# Editing a helical minibinder against peptide deformylase

Our starting design was a 79-residue minibinder that laid two helices across a largely β-stranded face of peptide deformylase from the Terrabacteria group.

The binder: DEEIQEELVEISQDVVDEADYYVRRGELSEEQADELHDEFFDRRMQIIDAGSPEALREAAELREEYKRLIREAAARNAQ

Its target: MVRPIVKDAMFLGQPSEEAAKSDLSIANDLIDTLKAHVGHCVGLAANMIGEKKRIIAVCVGKSHLVMLNPEIVKSSTEQYEAEEGCLSLPGQRKTLRHEWVEVVYRDIKFRKQKNKFSGFTAQIIQHEIDHCNGVLI

Folding the sequences together gives this model.
Amino acid sequence: MVRPIVKDAMFLGQPSEEAAKSDLSIANDLIDTLKAHVGHCVGLAANMIGEKKRIIAVCVGKSHLVMLNPEIVKSSTEQYEAEEGCLSLPGQRKTLRHEWVEVVYRDIKFRKQKNKFSGFTAQIIQHEIDHCNGVLI
Amino acid sequence: DEEIQEELVEISQDVVDEADYYVRRGELSEEQADELHDEFFDRRMQIIDAGSPEALREAAELREEYKRLIREAAARNAQ
């Protein structure tokens, strides 16, 4: 189900909780919501649809990838400055991003996955994990 | 690059789906599946980190190796 985008900074500034297998319906809503914003949005965190669970959805190529409980376990030493925005906030903000990340997570069937991402995809993943930590960016 | 990342994700999902099939049937334990997944992920990361232009082919070969190892472990449990 497509969900409304949260604009409340006090809500968005709160850290999200670990997701359980019972939270997979939230992950499906997040994918539906991301697809409804194609062309405007390349990633979402669950708090942006009103759910304080550690769930993100990101575009990878032509696909949409869901990660429950994403954790960066390794990253490049090399970083670059990026300007980023999100649907919940006006304007853009500067931040430092790692060129690549290794991420452990649960997939849409709540199964363990480990993958390496680089470039813009890695940037999006880092951005959405920041939202899970209550970072307004 | 993003298309390569997409395909690498699909390869990993295929191995995970293979093990899950046998776990749901009671023919492979979750602990056995986790050990095989951890070995697969580690070797797959070595392929990606090497930066070879053959990384997708090598990852696909590794996928087939681990699908076979999964099936063999399930077959041994059924004996």
């Amino acid at each position: 189900m497509v969900r409304p985008i949260v604009k409340d900074a006090m809500f968005l500034g709160q850290p999200s909780e670990e997701a359980a297998k019972s939270d997979l319906s939230i992950a499906n809503d997040l994918i539906d919501t991301l697809k409804a914003h194609v062309g405007h949005c390349v990633g979402l965190a669950a708090n942006m649809i009103g759910e304080k669970k550690r769930i993100i959805a990101v575009c990878v190529g032509k696909s949409h990838l869901v990660m429950l409980n994403p954790e960066i376990v390794k990253s490049s030493t090399e970083q670059y400055e990026a300007e980023e925005g999100c649907l919940s906030l006006p304007g853009q903000r500067k931040t430092l991003r790692h060129e690549w990340v290794e991420v452990v997570y649960r997939d849409i069937k709540f199964r363990k996955q480990k993958n390496k991402f680089s470039g813009f995809t890695a940037q999006i993943i880092q951005h959405e994990i920041d939202h899970c930590n209550g970072v307004l960016i | 690059d993003e298309e390569i990342q997409e395909e690498l994700v699909e390869i990993s999902q295929d191995v995970v789906d293979e093990a899950d099939y046998y776990v749901r049937r009671g023919e492979l334990s979750e602990e056995q599946a986790d050990e095989l997944h951890d070995e697969f992920f580690d070797r797959r990361m070595q392929i990606i980190d090497a930066g070879s232009p053959e990384a997708l082919r090598e990852a696909a070969e590794l996928r087939e190796e681990y699908k076979r190892l999964i099936r063999e472990a399930a077959a041994r449990n059924a004996q």

Every structure and binding effect here was computed, not measured.

On the binder's first helix, Q5, E6 and S12 made hydrogen bonds, while V9 rested against the target's L65 and F117. On the second, F41 and M45 lay along a lysine-rich target strand. Binder aspartates 17, 38 and 49 paired with target K109, K112 and K116, respectively. We built each mutant on the best design so far, the template.

## 1. Q5T and Q13N

With Q5T and Q13N, the mutant scored far below the template. It had no reliable pose. Q5 had hydrogen-bonded to the backbone of target S118, which threonine may be too short to reach, whereas Q13 had only grazed the target.

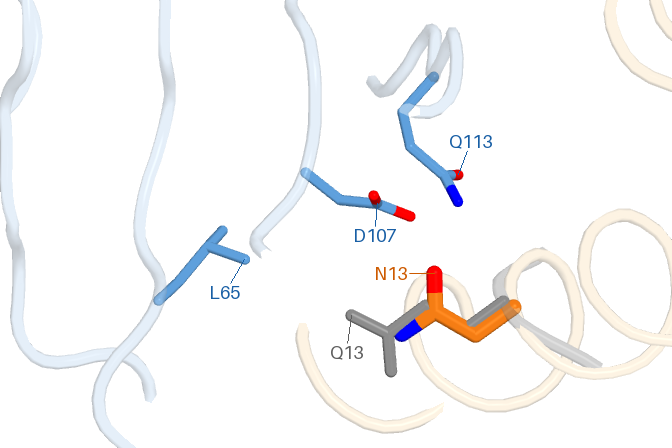
Q13N overlaid on the earlier pose near L65, D107 and Q113, with the old side chain gray, the new orange and target residues blue. In every panel, a dashed line is a polar contact in that particular model; the description keeps to bonds found in a majority of the models.

## 2. D38F

D38F was predicted to destabilize the complex severely. Phenylalanine could not replace aspartate's salt bridge to target K112, and no dependable binding geometry emerged.

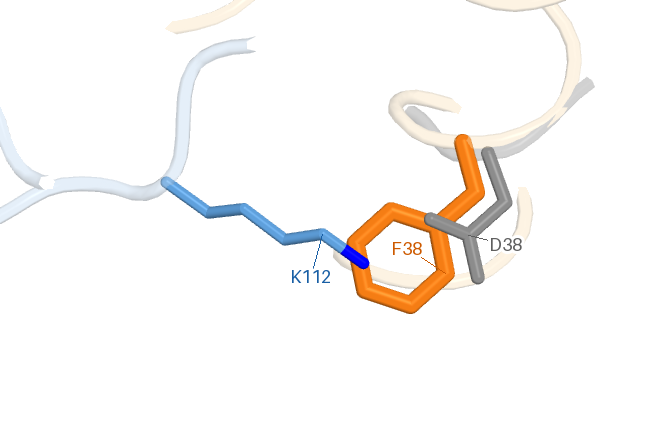
D38F overlaid on the earlier pose, beside target K112.

## 3. E6Y

E6Y left the modelled interaction essentially unchanged, so we kept the template. Tyrosine still lay against target V60 and S63 but lost the S63 hydrogen bond. New contacts from binder E2 to target V60 and G61 perhaps offset losses along the second helix.

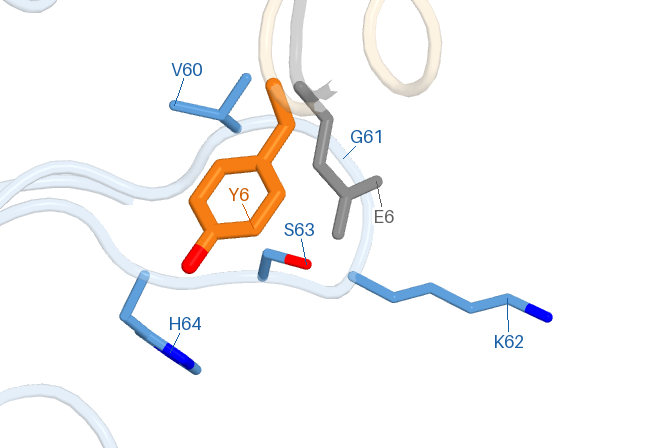
E6Y beside target V60 and S63.

## 4. D38Y

D38Y underperformed badly in silico. Again the charge facing target K112 was gone and the pose uncertain, suggesting that a hydroxyl could not make an aromatic ring suit this position.

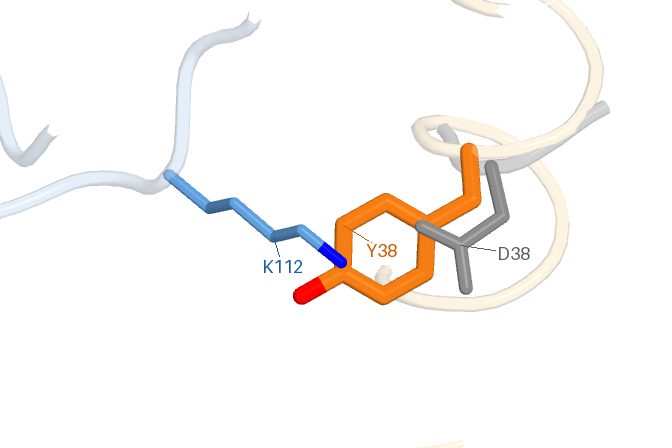
D38Y overlaid on the earlier pose, near target K112.

## 5. V16E and R24T

With V16E and R24T, the modelled interaction got weaker. Glutamate leaned on target R111 as valine had, without gaining a salt bridge, and binder F41 lost contact with target K112 and Q113. Binder position 24 made no lasting contact in either form.

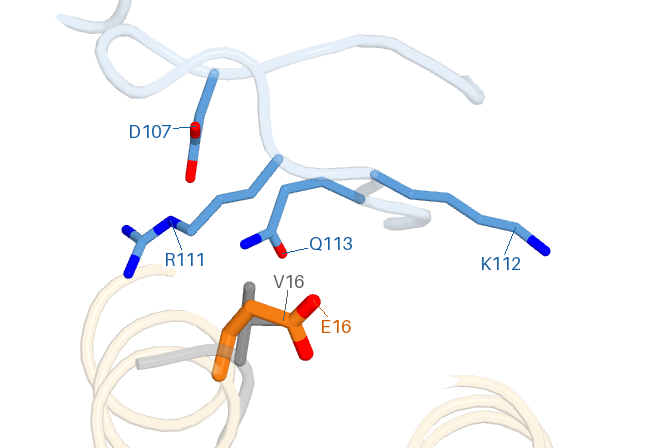
V16E near target D107 and R111.

## 6. E6Q

E6Q scored level with the template and was not kept. Glutamine preserved the contacts with target V60 and S63 and added a hydrogen bond to the K62 backbone, so the negative charge seemed dispensable.

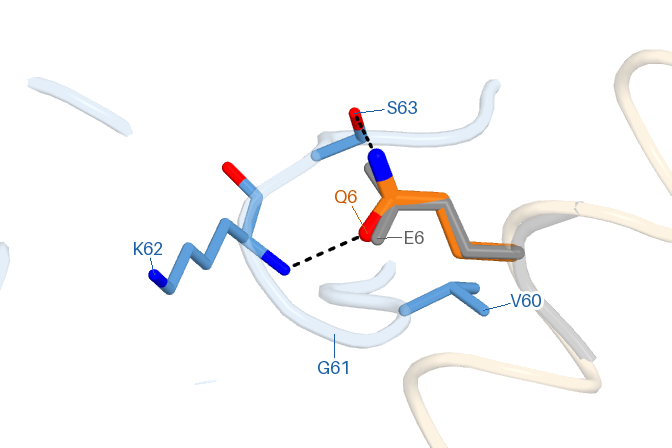
E6Q beside target V60, K62 and S63.

## 7. D38E and D49H

Together, D38E and D49H were predicted to destabilize the complex. The longer E38 kept its charge but lost the bridge to target K112. H49 exchanged the bridge to target K116 for packing against W100 and K116 and a hydrogen bond to E102. Either lost ion pair could have mattered.

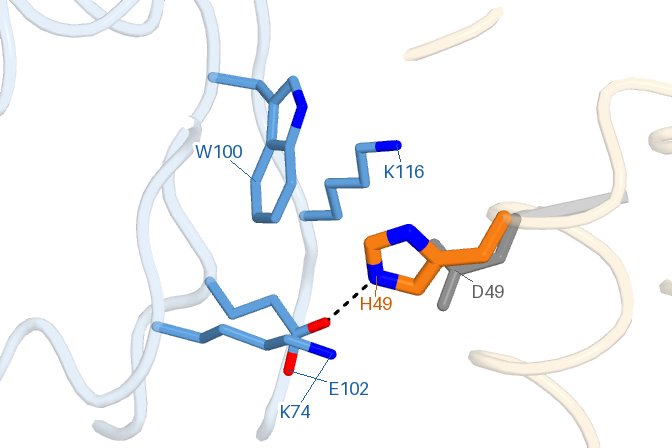
D49H among target W100, E102 and K116.

## 8. S12Y

S12Y scored far below the template. Serine had hydrogen-bonded to target Q113; tyrosine rested against it and bonded to the K114 backbone instead. Those contacts hardly explained the drop, though the ring may have been too bulky.

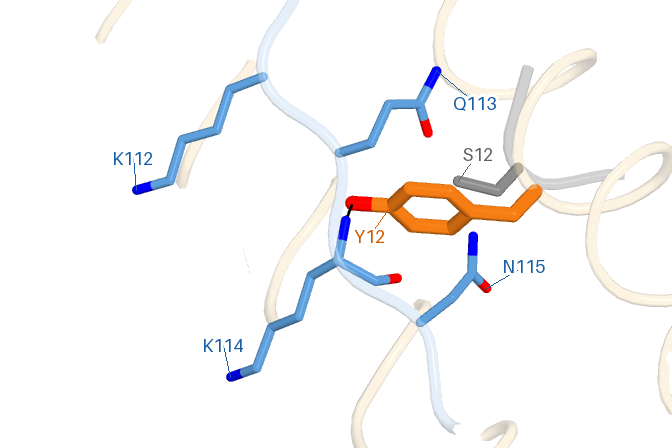
S12Y beside target Q113 and K114.

## 9. M45I

M45I outperformed the template in silico and replaced it. Isoleucine still touched target E102 and K114 but met K116 instead of N115. Binder D42 gained a salt bridge to target K114, and binder E6 a hydrogen bond to the target's S63 backbone. A stiffer, branched side chain may have seated the helix better.

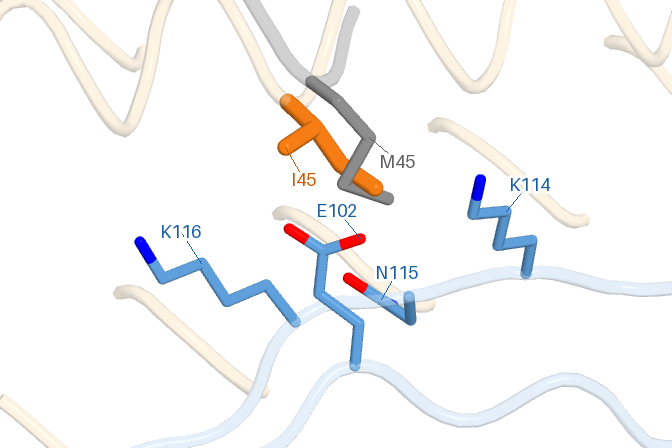
M45I against target E102, K114 and K116.

## 10. E6H and V16Y

The mutant carrying E6H and V16Y scored below the new template. Histidine lost glutamate's hydrogen bonds to target K62 and S63. Tyrosine left target R111 for K112, Q113 and the K114 backbone, possibly displacing binder D38 and F41, both of which lost contacts there.

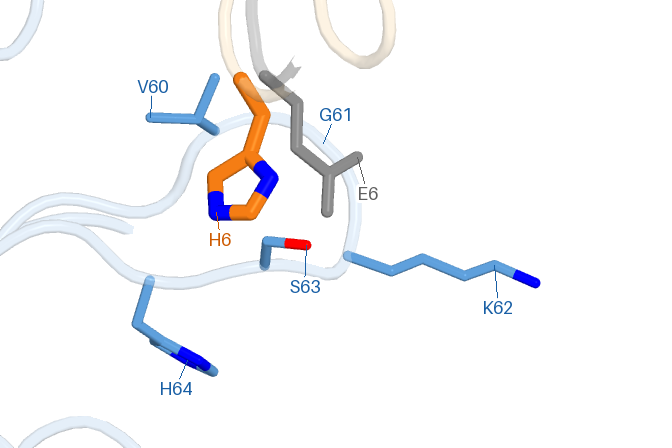
E6H near target V60, K62 and S63.

## 11. E6A and Q13I

E6A with Q13I was predicted to stabilize the complex, and we carried both forward. Alanine retained only the contact with target V60, but binder E2 and E3 now hydrogen-bonded to the backbones of target G61 and K62. Perhaps the smaller residue let the helix tip settle against that loop. I13, like glutamine, only brushed the target, and this mutant could not separate the edits.

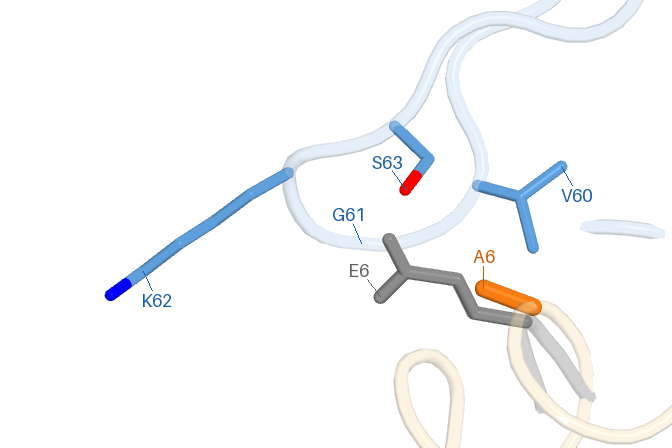
E6A beside target V60, G61 and K62.

## 12. D20E and D49E

Lengthening two acids, through D20E and D49E, weakened the modelled interaction. Both kept their bridges, to target R111 and K116 respectively, and E49 remained near the like-charged target E102. However, E20 stopped packing against R111, and binder D17 lost its bridge to target K109. Reach apparently mattered as well as charge.

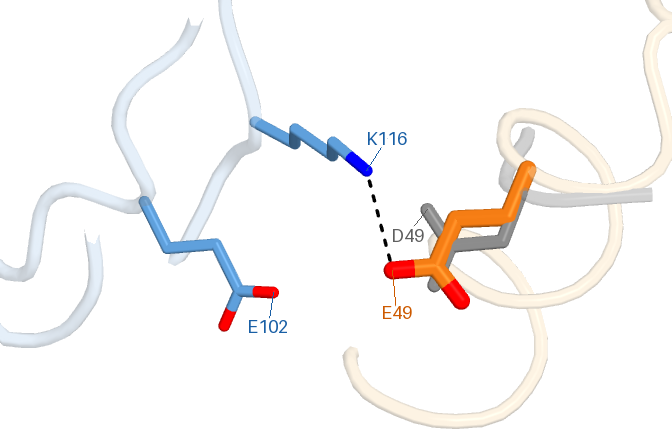
D49E near target E102 and K116.

## 13. D1E and V16M

D1E plus V16M underperformed by a wide margin in silico. The binder's first residue lost a glancing contact with target S118, while methionine lay on target R111 as valine had. These small changes did not explain the result.

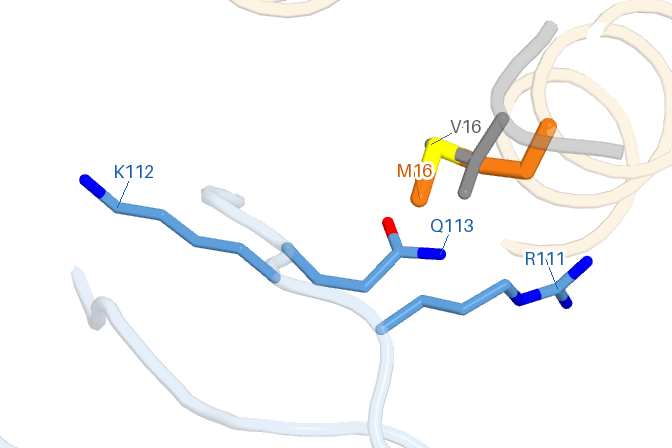
V16M beside target R111, K112 and Q113.

## 14. Q5L and D17E

Q5L and D17E scored far below the template. No trustworthy pose was found. Leucine's side chain could not hydrogen-bond to the target's S118 backbone, and lengthening D17 may have disturbed its bridges to target K109 and R111. Both Q5 mutants thus lacked a clear pose, though each carried a second edit.

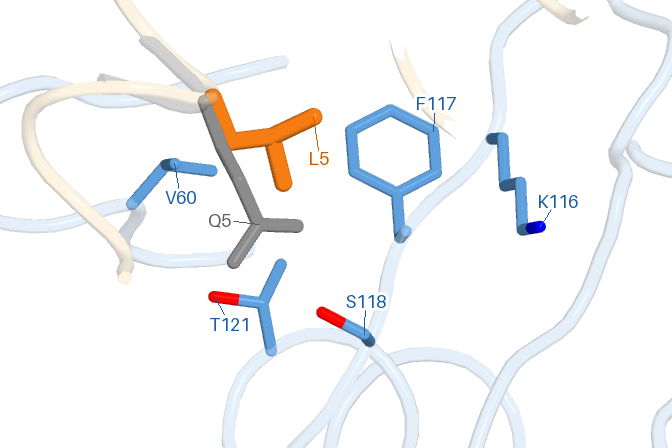
Q5L overlaid on the earlier pose, near target F117 and S118.

## 15. Q32E

Q32E made no appreciable difference in silico, and the template stood. Neither side chain held a contact with the target, which probably explained why the new charge was tolerated.

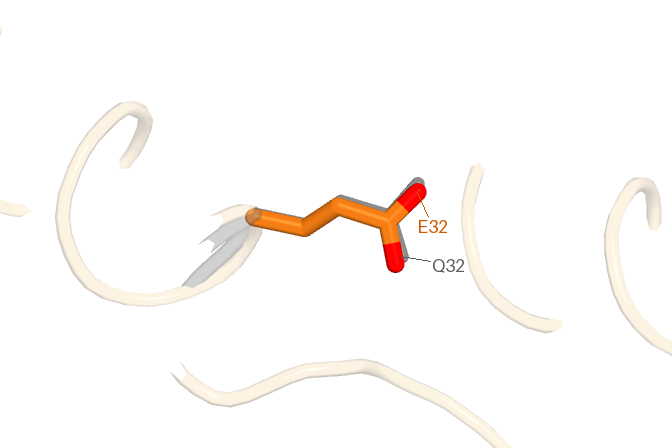
Q32E, with no target residue close enough to draw.

## 16. I13Q and H37S

I13Q with H37S scored on a par with the template and was set aside. Binder position 13 stayed marginal to the interface, and 37 stayed out of contact. Restoring glutamine seemed to cost little, hinting that E6A had driven the gain in mutant 11.

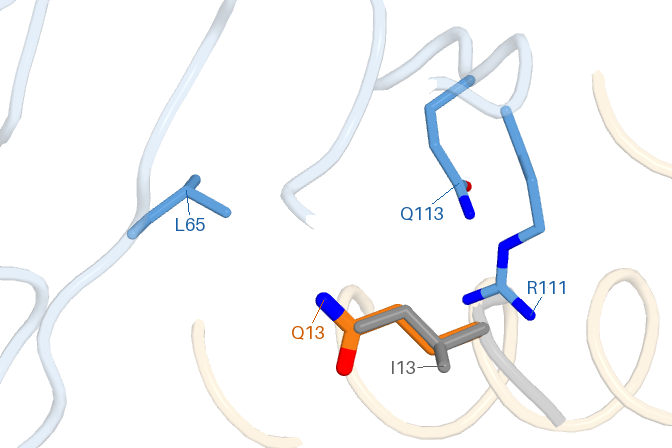
I13Q near target L65, R111 and Q113.

## 17. R44K

With R44K the modelled interaction got stronger, giving us a new template. Lysine kept the hydrogen bond to target N115 but dropped arginine's bond to the K114 backbone. Binder S12 lost its bond to target Q113 and was now bonded to N115. The contacts offered no clear reason for the gain.

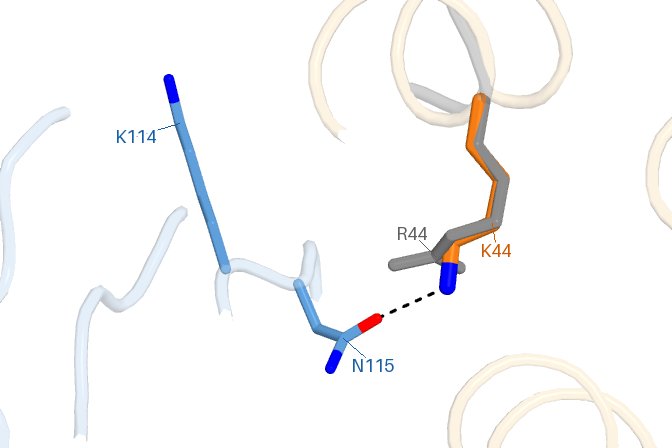
R44K beside target K114 and N115.

## 18. V16D and D17F

V16D and D17F were predicted to destabilize the complex greatly. Aspartate gave up valine's packing on target R111 and sat near target D107, a likely repulsion. Phenylalanine erased the bridges to target K109 and R111, and binder F41 and I45 also lost contacts.

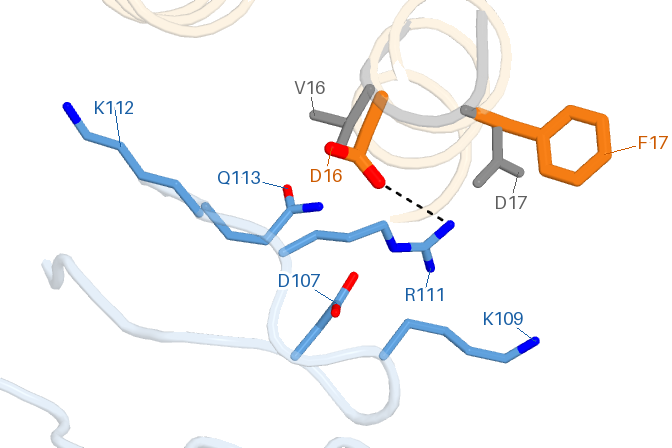
V16D and D17F among target D107, K109 and R111.

## 19. S12I and I13L

S12I with I13L made the modelled interaction much weaker. Isoleucine replaced serine's hydrogen bond to target N115 with simple packing, while L13 remained peripheral. Binder E3 and D17 lost their links to target K62 and K109, respectively. As with S12Y, a larger residue at position 12 seemed to fit poorly.

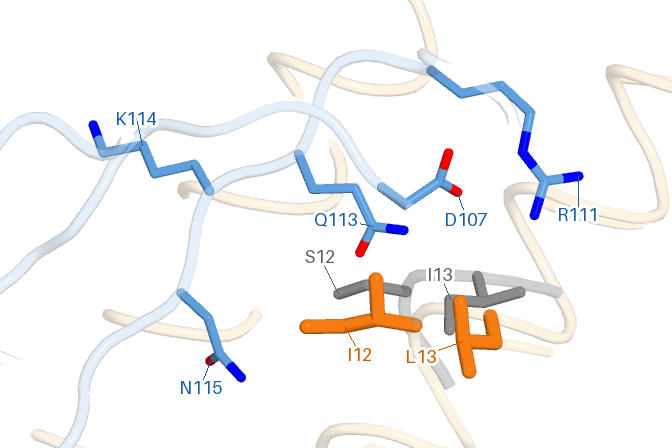
S12I and I13L near target R111, Q113 and N115.

## The resulting design

The best design was mutant 17, which carried E6A, Q13I, R44K and M45I. It scored far above the start, with a confidently predicted interface.

Its sequence: DEEIQAELVEISIDVVDEADYYVRRGELSEEQADELHDEFFDRKIQIIDAGSPEALREAAELREEYKRLIREAAARNAQ

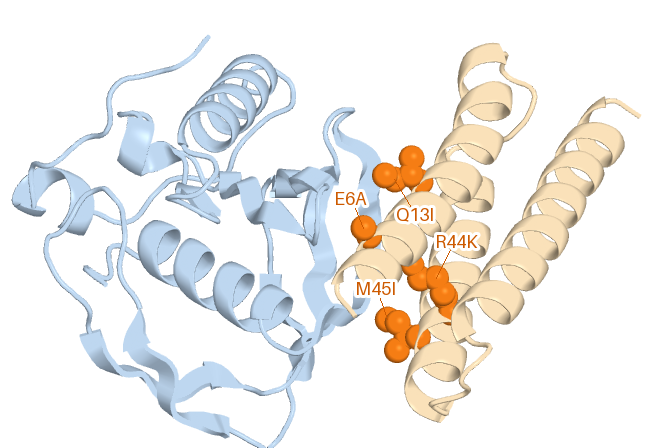
The whole final complex, with the target pale blue, the binder pale orange and side chains changed from the start as orange spheres.

## What this target wants

The predictions favored acids facing the target's basic residues: binder D17 and D20 toward K109 and R111, D38 toward K112, D42 toward K114 and D49 toward K116. Aspartate seemed preferable to glutamate, although that swap was only tested alongside other edits.

They also favored compact nonpolar side chains: binder A6 on target V60, V9 on L65 and F117, V16 on R111, and I45 against E102, K114 and K116, with the ring of binder F41 covering target K112 to K114. Hydrogen bonds completed the interface, from binder E2, E3 and Q5 to the target backbone, and from a small S12 and K44 to target N115.

The changes to avoid, by these predictions, were aromatics at binder position 38 and bulk at 12. On the weaker evidence of paired edits, Q5, V16 and D17 were also best left alone.